Fitting a nanobody to a VOC family protein

How can a binder hold a surface that mixes oily side chains with exposed backbone? This site on a VOC family protein from Streptomycetaceae spans a helix and nearby strands and loops. Its aromatic and aliphatic groups can be shielded from water, while any peptide groups buried along with them need hydrogen-bond partners. Every structure and binding outcome here is a computational prediction, not a measurement.

The target sequence is: MPPSIGSIDQLGYVVKDVEAAMRHWTTNLGVGPFFYFPQAAVGRTFYLGEPTDARIAVGIAQAGDVQIELIQQLNPQAPSAYRDFLEERGEGLHHVGHFVTGEGDDTYDAFLARFAEADVEPYHHGDSGPGSRFAYLPTEEHGGTVVEVIETAQWGGFFDAIRAAAAGWDGSDPVREITVP

The starting nanobody, our first working design, is: DVQLVESGGGLVQPGGSLRLSCAASGFPFYIFAMGWFRQAPGKEREFIGAISRDGGKTYYAVSEKGRFTISRDNSKNTLYLQMNSLRPEDTAVYYCAALLGVTAVSREEKYDYWGQGTLVTVSS

The two are predicted to dock like this:
């Protein structure tokens, strides 16, 4: 049985200037409000099996049933999926993401195990604390994208709240900054 | 799954003090403003006060100013309500609630998540 990515819950973009990108999405595309992390919470991050100190700014908003994530790497010399993408393709859509439900076999570990059986292993993975793991799979063949699996135990309540903030949004307060302690 | 769980309720004599706790999980606690509400038997739920996500600002209903103190410990994902000089009319079920954002903190319909409540009874 081939592995399945499940639902596509997120579109992740790598950009050179996340503030300009959020302005474009809110002003020209009517997607917002964005929740903006000028420096995202980062636990441990690994690139090709080695620790990296890649740091990112992130803007997150909801567009219908899909989350839009805009990512700017702040330290461009650090190895990462984001640096690779910018060097090879410039700005653009980097990944589609699946938020695991935690029910049945839709868990982070089960997701990765199914892809490992198909010889597909993450090239970049990390977390921002317990229950917040994520992994990027190198699935770009034939014009495809990176596939991401995202654990939701830590951040799911935030993701649900940004969906609620987007419902009926009138364009006010389009960028809502969050400083991580 | 989001959970807000209040504790520390119980029976206390008039003039006494009580400290309520609200343990949060299922969301990054430091991103949310937090509020306390209460509902006495037969009454509408009423706002007690709120605290900003970093703890730097507190807001209190005018009637509760000076007796109650709201605080939070983001390292423990816990919200607190210190209640002093308790009166029989403070008898109510006390609820904590979480709000993504910092506006309209006294409007209960704006809160995203709610605890199940803890009973405080003030009587001799």
């Amino acid at each position: 049985m081939p592995p399945s990515i499940g639902s596509i819950d997120q579109l992740g973009y790598v950009v050179k200037d996340v503030e300009a990108a959020m302005r474009h999405w809110t002003t020209n595309l009517g997607v917002g409000p964005f929740f903006y992390f000028p420096q995202a919470a980062v636990g441990r991050t690994f690139y090709l099996g080695e620790p990296t100190d890649a740091r990112i700014a992130v803007g997150i908003a909801q567009a219908g049933d899909v989350q839009i994530e805009l990512i700017q790497q702040l330290n461009p010399q650090a190895p990462s999926a984001y640096r690779d993408f910018l060097e090879e393709r410039g700005e653009g859509l980097h990944h589609v993401g699946h938020f695991v439900t935690g029910e049945g076999d839709d868990t982070y570990d089960a997701f990765l195990a199914r892809f490992a059986e198909a010889d597909v292993e993450p090239y970049h993975h990390g977390d921002s604390g317990p229950g917040s793991r994520f992994a990027y799979l190198p699935t770009e063949e034939h014009g495809g994208t990176v596939v991401e699996v995202i654990e939701t135990a830590q951040w799911g309540g935030f993701f649900d709240a940004i969906r609620a903030a987007a419902a009926g949004w009138d364009g006010s307060d389009p960028v809502r900054e969050i400083t991580v302690p | 799954d989001v959970q807000l769980v209040e504790s520390g309720g119980g029976l206390v004599q008039p003039g006494g003090s009580l400290r309520l706790s609200c343990a949060a999980s299922g969301f990054p606690f430091y991103i949310f403003a937090m509020g306390w509400f209460r509902q006495a038997p037969g009454k509408e739920r009423e706002f007690i006060g709120a605290i900003s996500r970093d703890g730097g600002k507190t807001y209190y209903a005018v009637s509760e100013k000076g007796r109650f103190t709201i605080s939070r410990d983001n390292s423990k994902n816990t919200l607190y309500l210190q209640m002093n000089s308790l009166r029989p009319e403070d008898t109510a079920v006390y609820y904590c609630a979480a709000l993504l954002g910092v506006t309209a903190v006294s409007r209960e319909e704006k809160y995203d998540y709610w605890g199940q409540g803890t009973l405080v009874t003030v009587s001799s």

Residues are numbered sequentially along each chain, not by an antibody scheme. The nanobody's binding loops are CDR1, CDR2 and CDR3.

Does L100Y/D112L leave binding unchanged? No, predicted binding goes down. In the binder's CDR3, Leu100 nestles against the target's Phe35, Phe158, Ala161 and Ile162, while binder Asp112 only grazes that alanine. The variant has no reliable bound structure. Tyrosine may be too bulky for the leucine's place, though either replacement could be responsible.

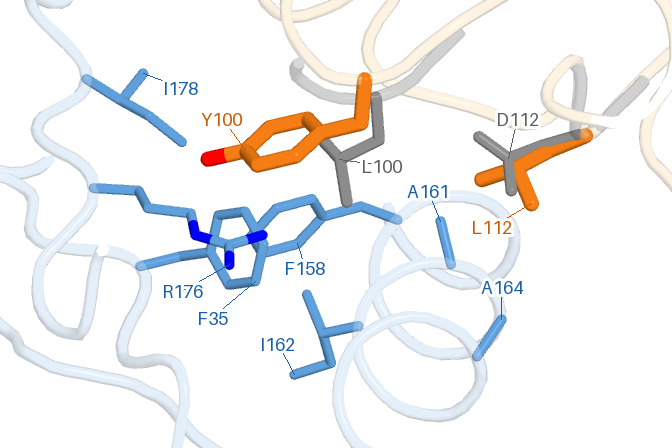
L100Y/D112L is laid onto the earlier pose near target Phe35, Phe158 and Ala161, with old side chains gray, new ones orange and target residues blue. Each close-up shows one of several predicted models, with close polar atoms joined by dashes; the text follows the consensus of the predictions, so the two can differ.

Does Y113N hurt or help? It hurts predicted binding. Tyr113 in CDR3 lies against Gly157 of the target helix and hydrogen-bonds to its backbone. With asparagine, the nanobody cannot be placed with confidence. Glycine leaves room for a ring to approach, and a short amide probably cannot match that reach or coverage.

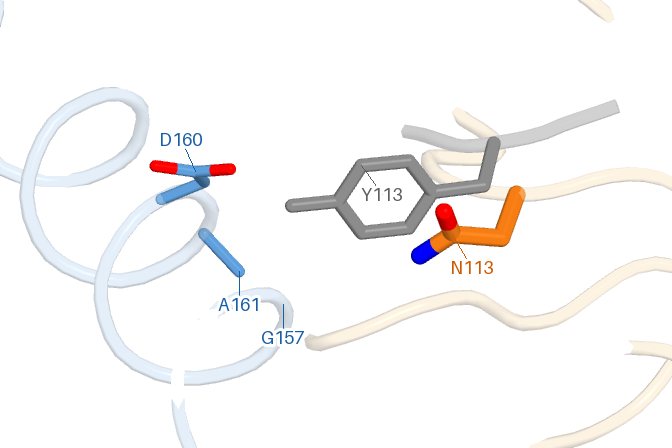
Y113N is shown beside target Gly157, Asp160 and Ala161.

Does the I31F/L100I variant lose affinity? Yes, it is predicted to. Ile31 in CDR1 meets the target's Phe37, Trp155, Phe158 and Ile178, sharing Phe158 with binder Leu100. Both replacements stay hydrophobic, yet the pose becomes uncertain, which suggests that shape matters at one or both positions.

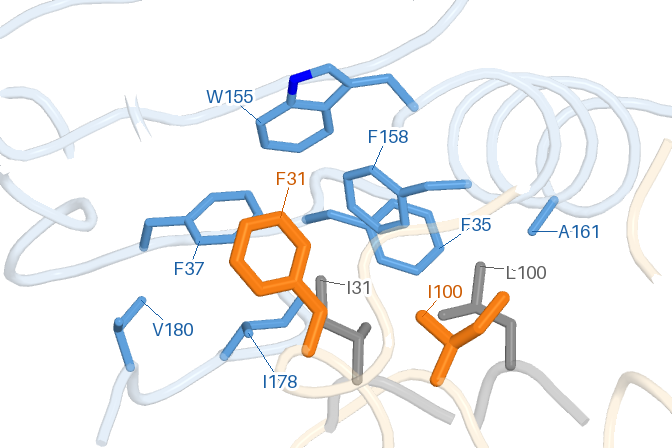
I31F/L100I is shown among target Phe35, Phe37, Trp155 and Phe158.

Would L100S be a gain or a loss? A predicted loss, with no dependable pose. This step isolates binder Leu100. Small, polar serine presumably cannot cover the target's Phe35, Phe158, Ala161 and Ile162 as leucine does.

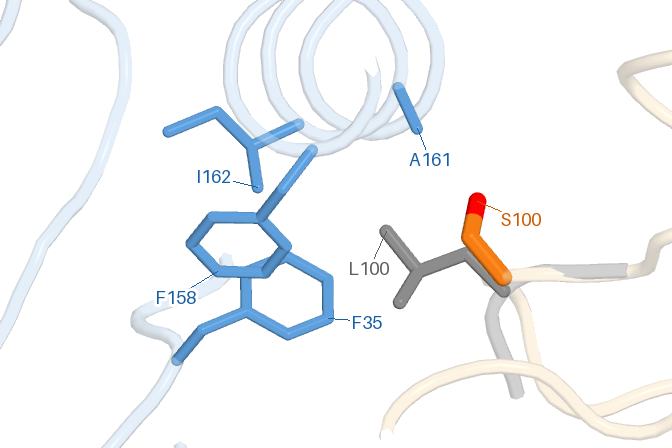
L100S is laid onto the earlier pose near target Phe35, Phe158, Ala161 and Ile162.

Does G26Y/P28G weaken the interaction? Yes, the modelled interaction weakens. In CDR1, Gly26 makes a backbone-to-backbone hydrogen bond with target Gly157, and the binder's Pro28 rests on target Trp155 and Phe158. The new contacts are uncertain. Removing glycine's freedom at one position and proline's rigidity at another may reshape the loop.

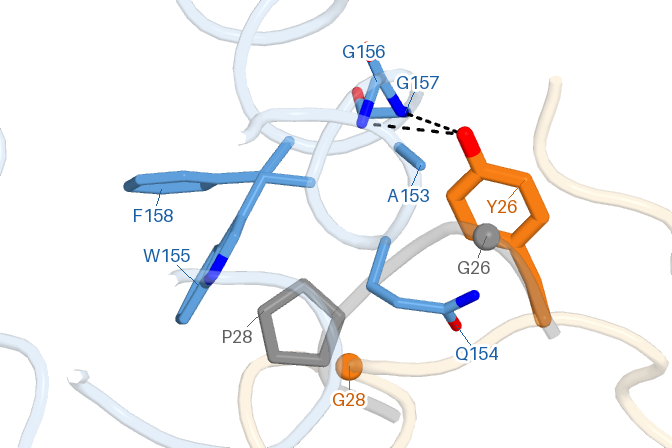
G26Y/P28G is shown near target Trp155, Gly157 and Phe158.

Does I31V leave binding unchanged? No, predicted binding goes up greatly, and this variant becomes the working design. The binder's Val31 touches the same target residues as isoleucine: Phe37, Trp155, Phe158 and Ile178. Elsewhere, binder Arg53 loses its hydrogen bond to the backbone of target Glu177. These contacts do not explain the gain, although a side chain one carbon smaller may sit more comfortably among the rings.

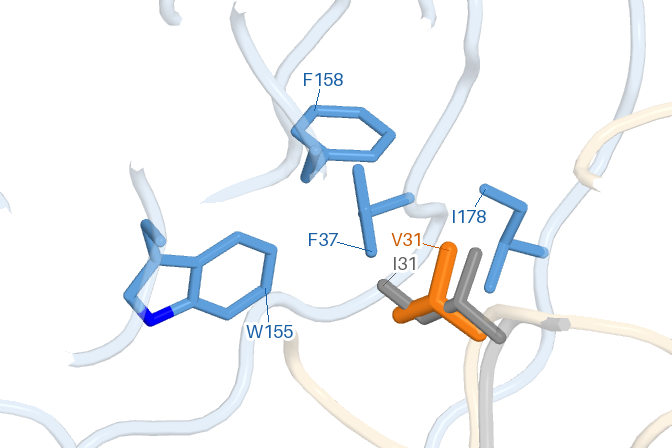
I31V is shown among target Phe37, Trp155, Phe158 and Ile178.

Does G26F/V31N hurt or help? It hurts predicted binding badly, leaving no trustworthy pose. Asparagine puts a polar amide where binder Val31 meets the hydrophobic cluster, and burying an unpaired amide is costly. Phenylalanine may also disturb the backbone bond made by binder Gly26, so the cause stays open.

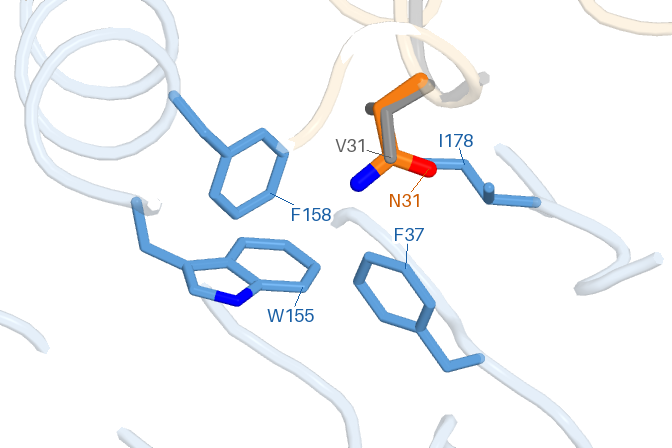
V31N is laid onto the earlier pose among target Phe37, Trp155, Phe158 and Ile178.

Does the F27P/D112E variant lose affinity? Yes, the predicted loss is large, and its placement is unresolved. Phe27 in CDR1 leans on target Gly157 and shares a backbone hydrogen bond with target Gln154. Proline removes the aromatic ring and constrains the backbone. That seems more disruptive than lengthening binder Asp112 at the edge of the interface, but this step cannot separate them.

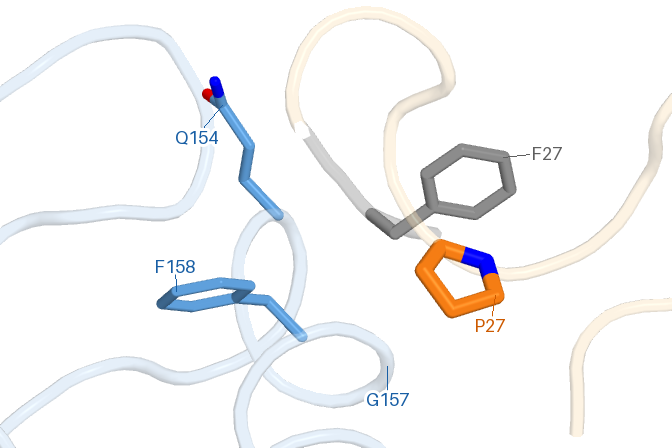
F27P is shown near target Gln154, Gly157 and Phe158.

Would G26H/Y30E be a gain or a loss? A large predicted loss, with no convincing bound arrangement. Tyr30 in CDR1 lies against the target's Trp155, Val180 and Pro181, nonpolar company that probably suits a charged glutamate poorly. Losing binder Gly26 may contribute too.

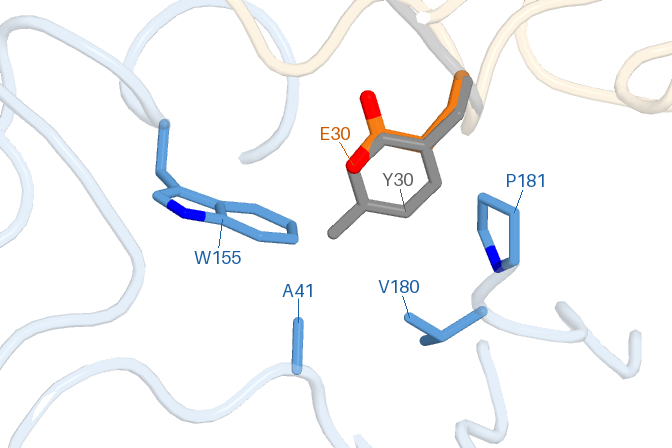
Y30E is laid onto the earlier pose near target Trp155, Val180 and Pro181.

Does P28F/F32W weaken the interaction? Yes, the computed interaction is far weaker. Within CDR1, Pro28 contacts target Trp155 and Phe158, and its neighbour in the loop, Phe32, contacts target Phe158 and Ala161. Larger rings may crowd the helix, though the variant's pose is too uncertain to show it.

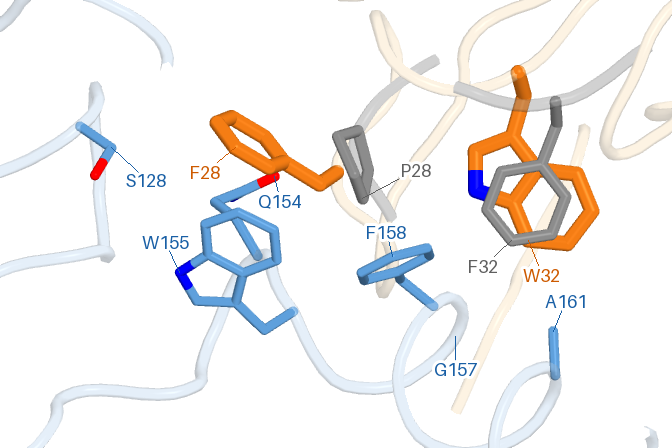
P28F/F32W is shown beside target Trp155, Phe158 and Ala161.

Does L100Y/D112V leave binding unchanged? No, predicted binding falls steeply, and no clear pose emerges. Tyrosine again replaces the binder leucine facing target Phe35 and Phe158, which fits the idea of limited room. However, both tyrosine variants also make binder Asp112 hydrophobic, and that could matter despite its slight contact.

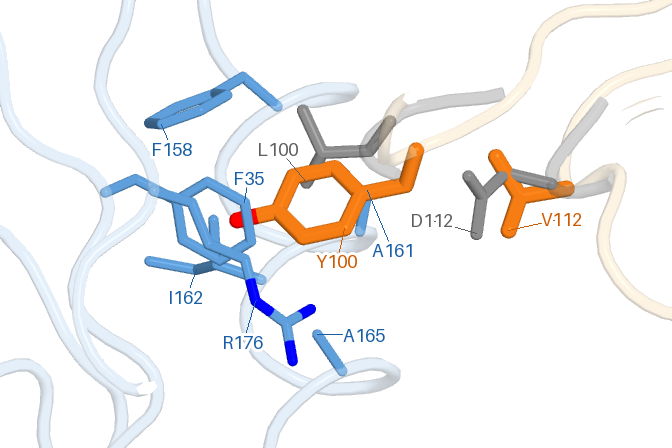
L100Y/D112V is laid onto the earlier pose near target Phe35, Phe158 and Ala161.

Does G26K/L100N hurt or help? It is predicted to hurt severely, and the new contacts cannot be read reliably. Like serine, asparagine offers a polar group where binder Leu100 covers hydrophobic surface. Lysine, meanwhile, adds a long side chain where binder Gly26 approaches the target backbone. Either could be costly.

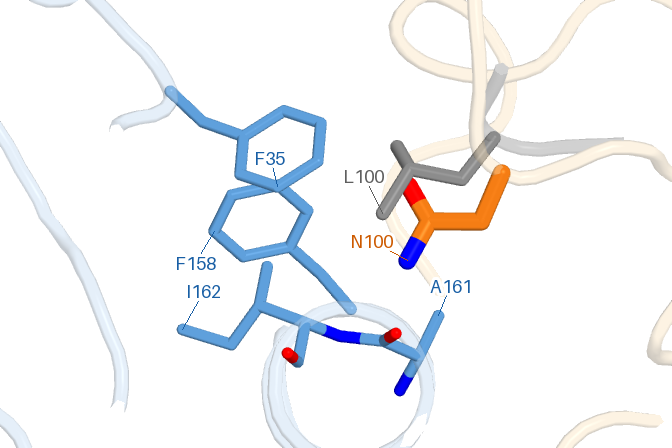
L100N is laid onto the earlier pose near target Phe35, Phe158, Ala161 and Ile162.

Does the P28Y/Y30V variant lose affinity? Yes, much of its predicted affinity is lost, along with a well-defined pose. Tyrosine may not fit where the binder's compact Pro28 meets target Trp155 and Phe158, while valine may cover less of target Trp155, Val180 and Pro181 than binder Tyr30 does.

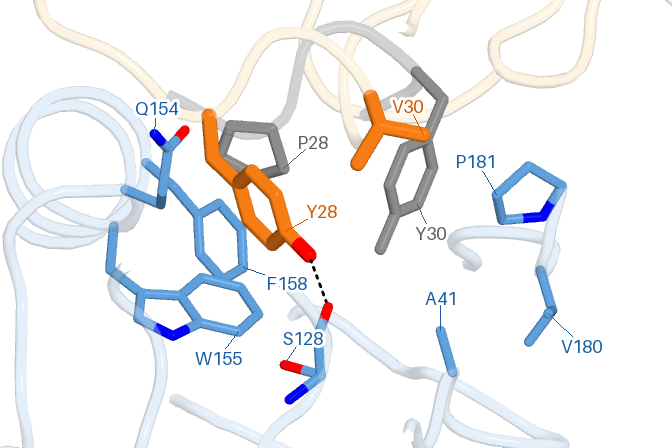
P28Y/Y30V is shown near target Trp155, Phe158, Val180 and Pro181.

Would R53N/V102T be a gain or a loss? A predicted gain, and both replacements join the working design. In CDR2, Arg53 rests against target Ile178, whereas the new Asn53 hydrogen-bonds to the backbone of target Thr179. In CDR3, Val102 has no lasting contact, but threonine brushes target Glu177, Ile178 and Thr179. Small polar groups may suit this stretch, though neither replacement can take the credit alone.

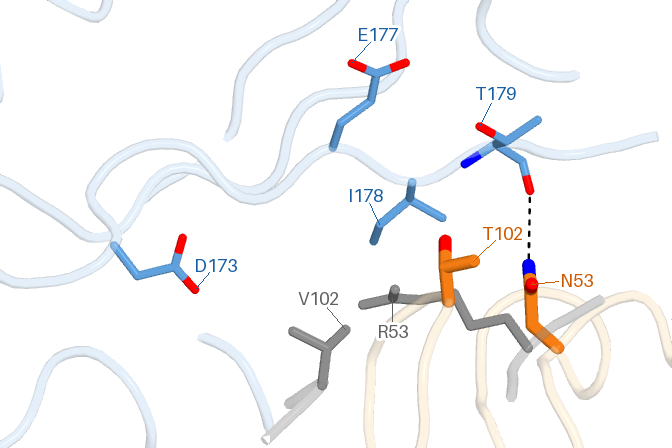
R53N/V102T is shown near target Glu177, Ile178 and Thr179.

Does A104G/E109S weaken the interaction? No, the modelled interaction tightens, and the working design takes on both replacements. Neither CDR3 position touches the target steadily, before or after. Binder Tyr30 gains a contact with target Ala41, so an indirect adjustment of the loops is possible, but the contacts leave the cause unclear.

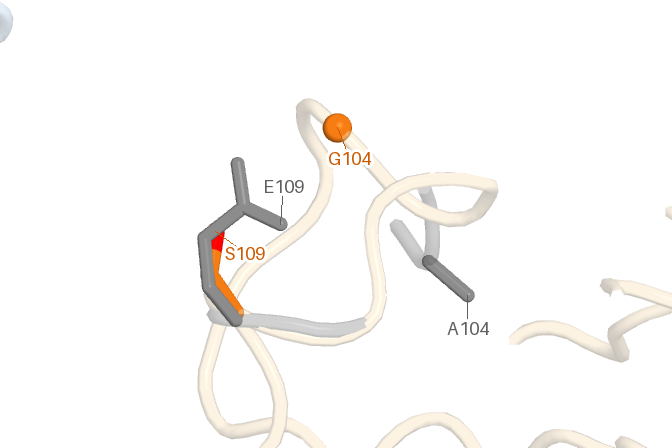
A104G/E109S is shown with the old binder laid onto the new pose and no target residue close enough to draw.

Does G26T/Y30I leave binding unchanged? No, predicted binding drops sharply. Binder Thr26 only skims target Gln154, without glycine's hydrogen bond to target Gly157, and binder Phe27 loses its contact with Gly157 too. Binder Ile30 still reaches target Val180 but trades Ala41 for Pro181. Binder Asp54 and Leu100 gain contacts with target Pro181 and Ile178, respectively, apparently too little to offset a looser hold on the helix.

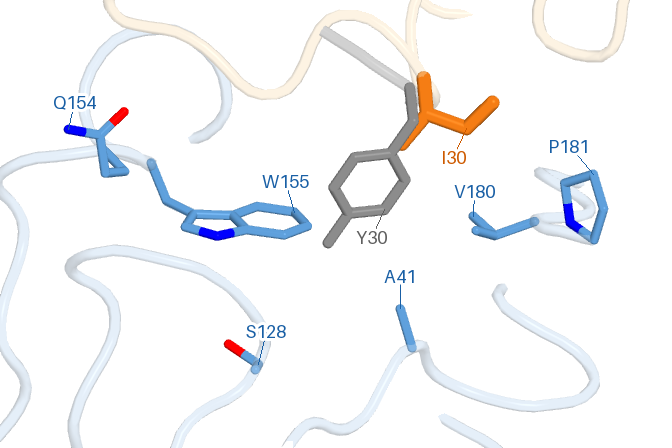
Y30I is shown near target Ala41, Val180 and Pro181.

Does G26N/Y30K hurt or help? It hurts predicted binding. Binder Asn26 lightly touches target Ala153 and Gln154, and target Gly157 again loses both the backbone bond and its contact with binder Phe27. Binder Lys30 keeps target Val180 but loses Ala41. The recurring pattern suggests that glycine helps seat CDR1, although position 30 changes both times.

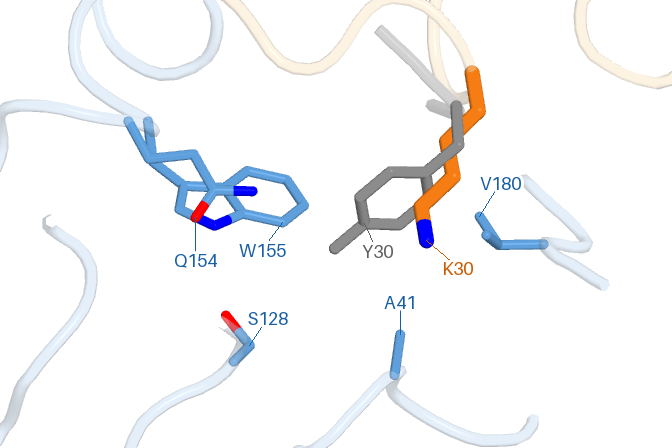
Y30K is shown near target Ala41, Trp155 and Val180.

The best design in the series carries I31V/R53N/V102T/A104G/E109S and is predicted to bind far better than the start, with a confidently modelled interface. Its sequence is: DVQLVESGGGLVQPGGSLRLSCAASGFPFYVFAMGWFRQAPGKEREFIGAISNDGGKTYYAVSEKGRFTISRDNSKNTLYLQMNSLRPEDTAVYYCAALLGTTGVSRESKYDYWGQGTLVTVSS

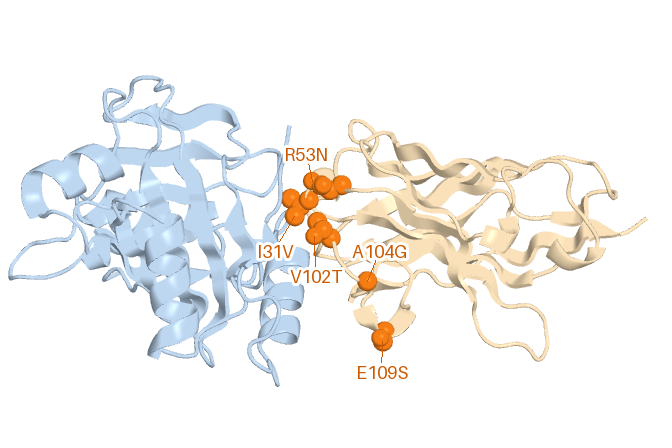
The whole final complex is shown with the target pale blue, the binder pale orange and side chains that differ from the start as orange spheres.

What, then, does this target want? The predictions favor closely fitted hydrophobic side chains around its Phe35, Phe37, Trp155 and Phe158, supplied by the binder's Pro28, Val31, Phe32 and Leu100. Single replacements support valine over isoleucine at 31 and leucine over serine at 100. At target Gly157, they favor backbone hydrogen bonds from binder Gly26 and Tyr113, with binder Phe27 alongside.

Around this core, the favored binder has Tyr30 against target Ala41 and Val180, the small polar pair Asn53 and Thr102 near target Thr179, and Gly104 with Ser109 in CDR3. The predictions discourage larger rings or polar groups in the hydrophobic core, a short amide in place of binder Tyr113, and proline at binder position 27. They also favor keeping binder Gly26, bearing in mind that, like most of these positions, it is only ever replaced together with another.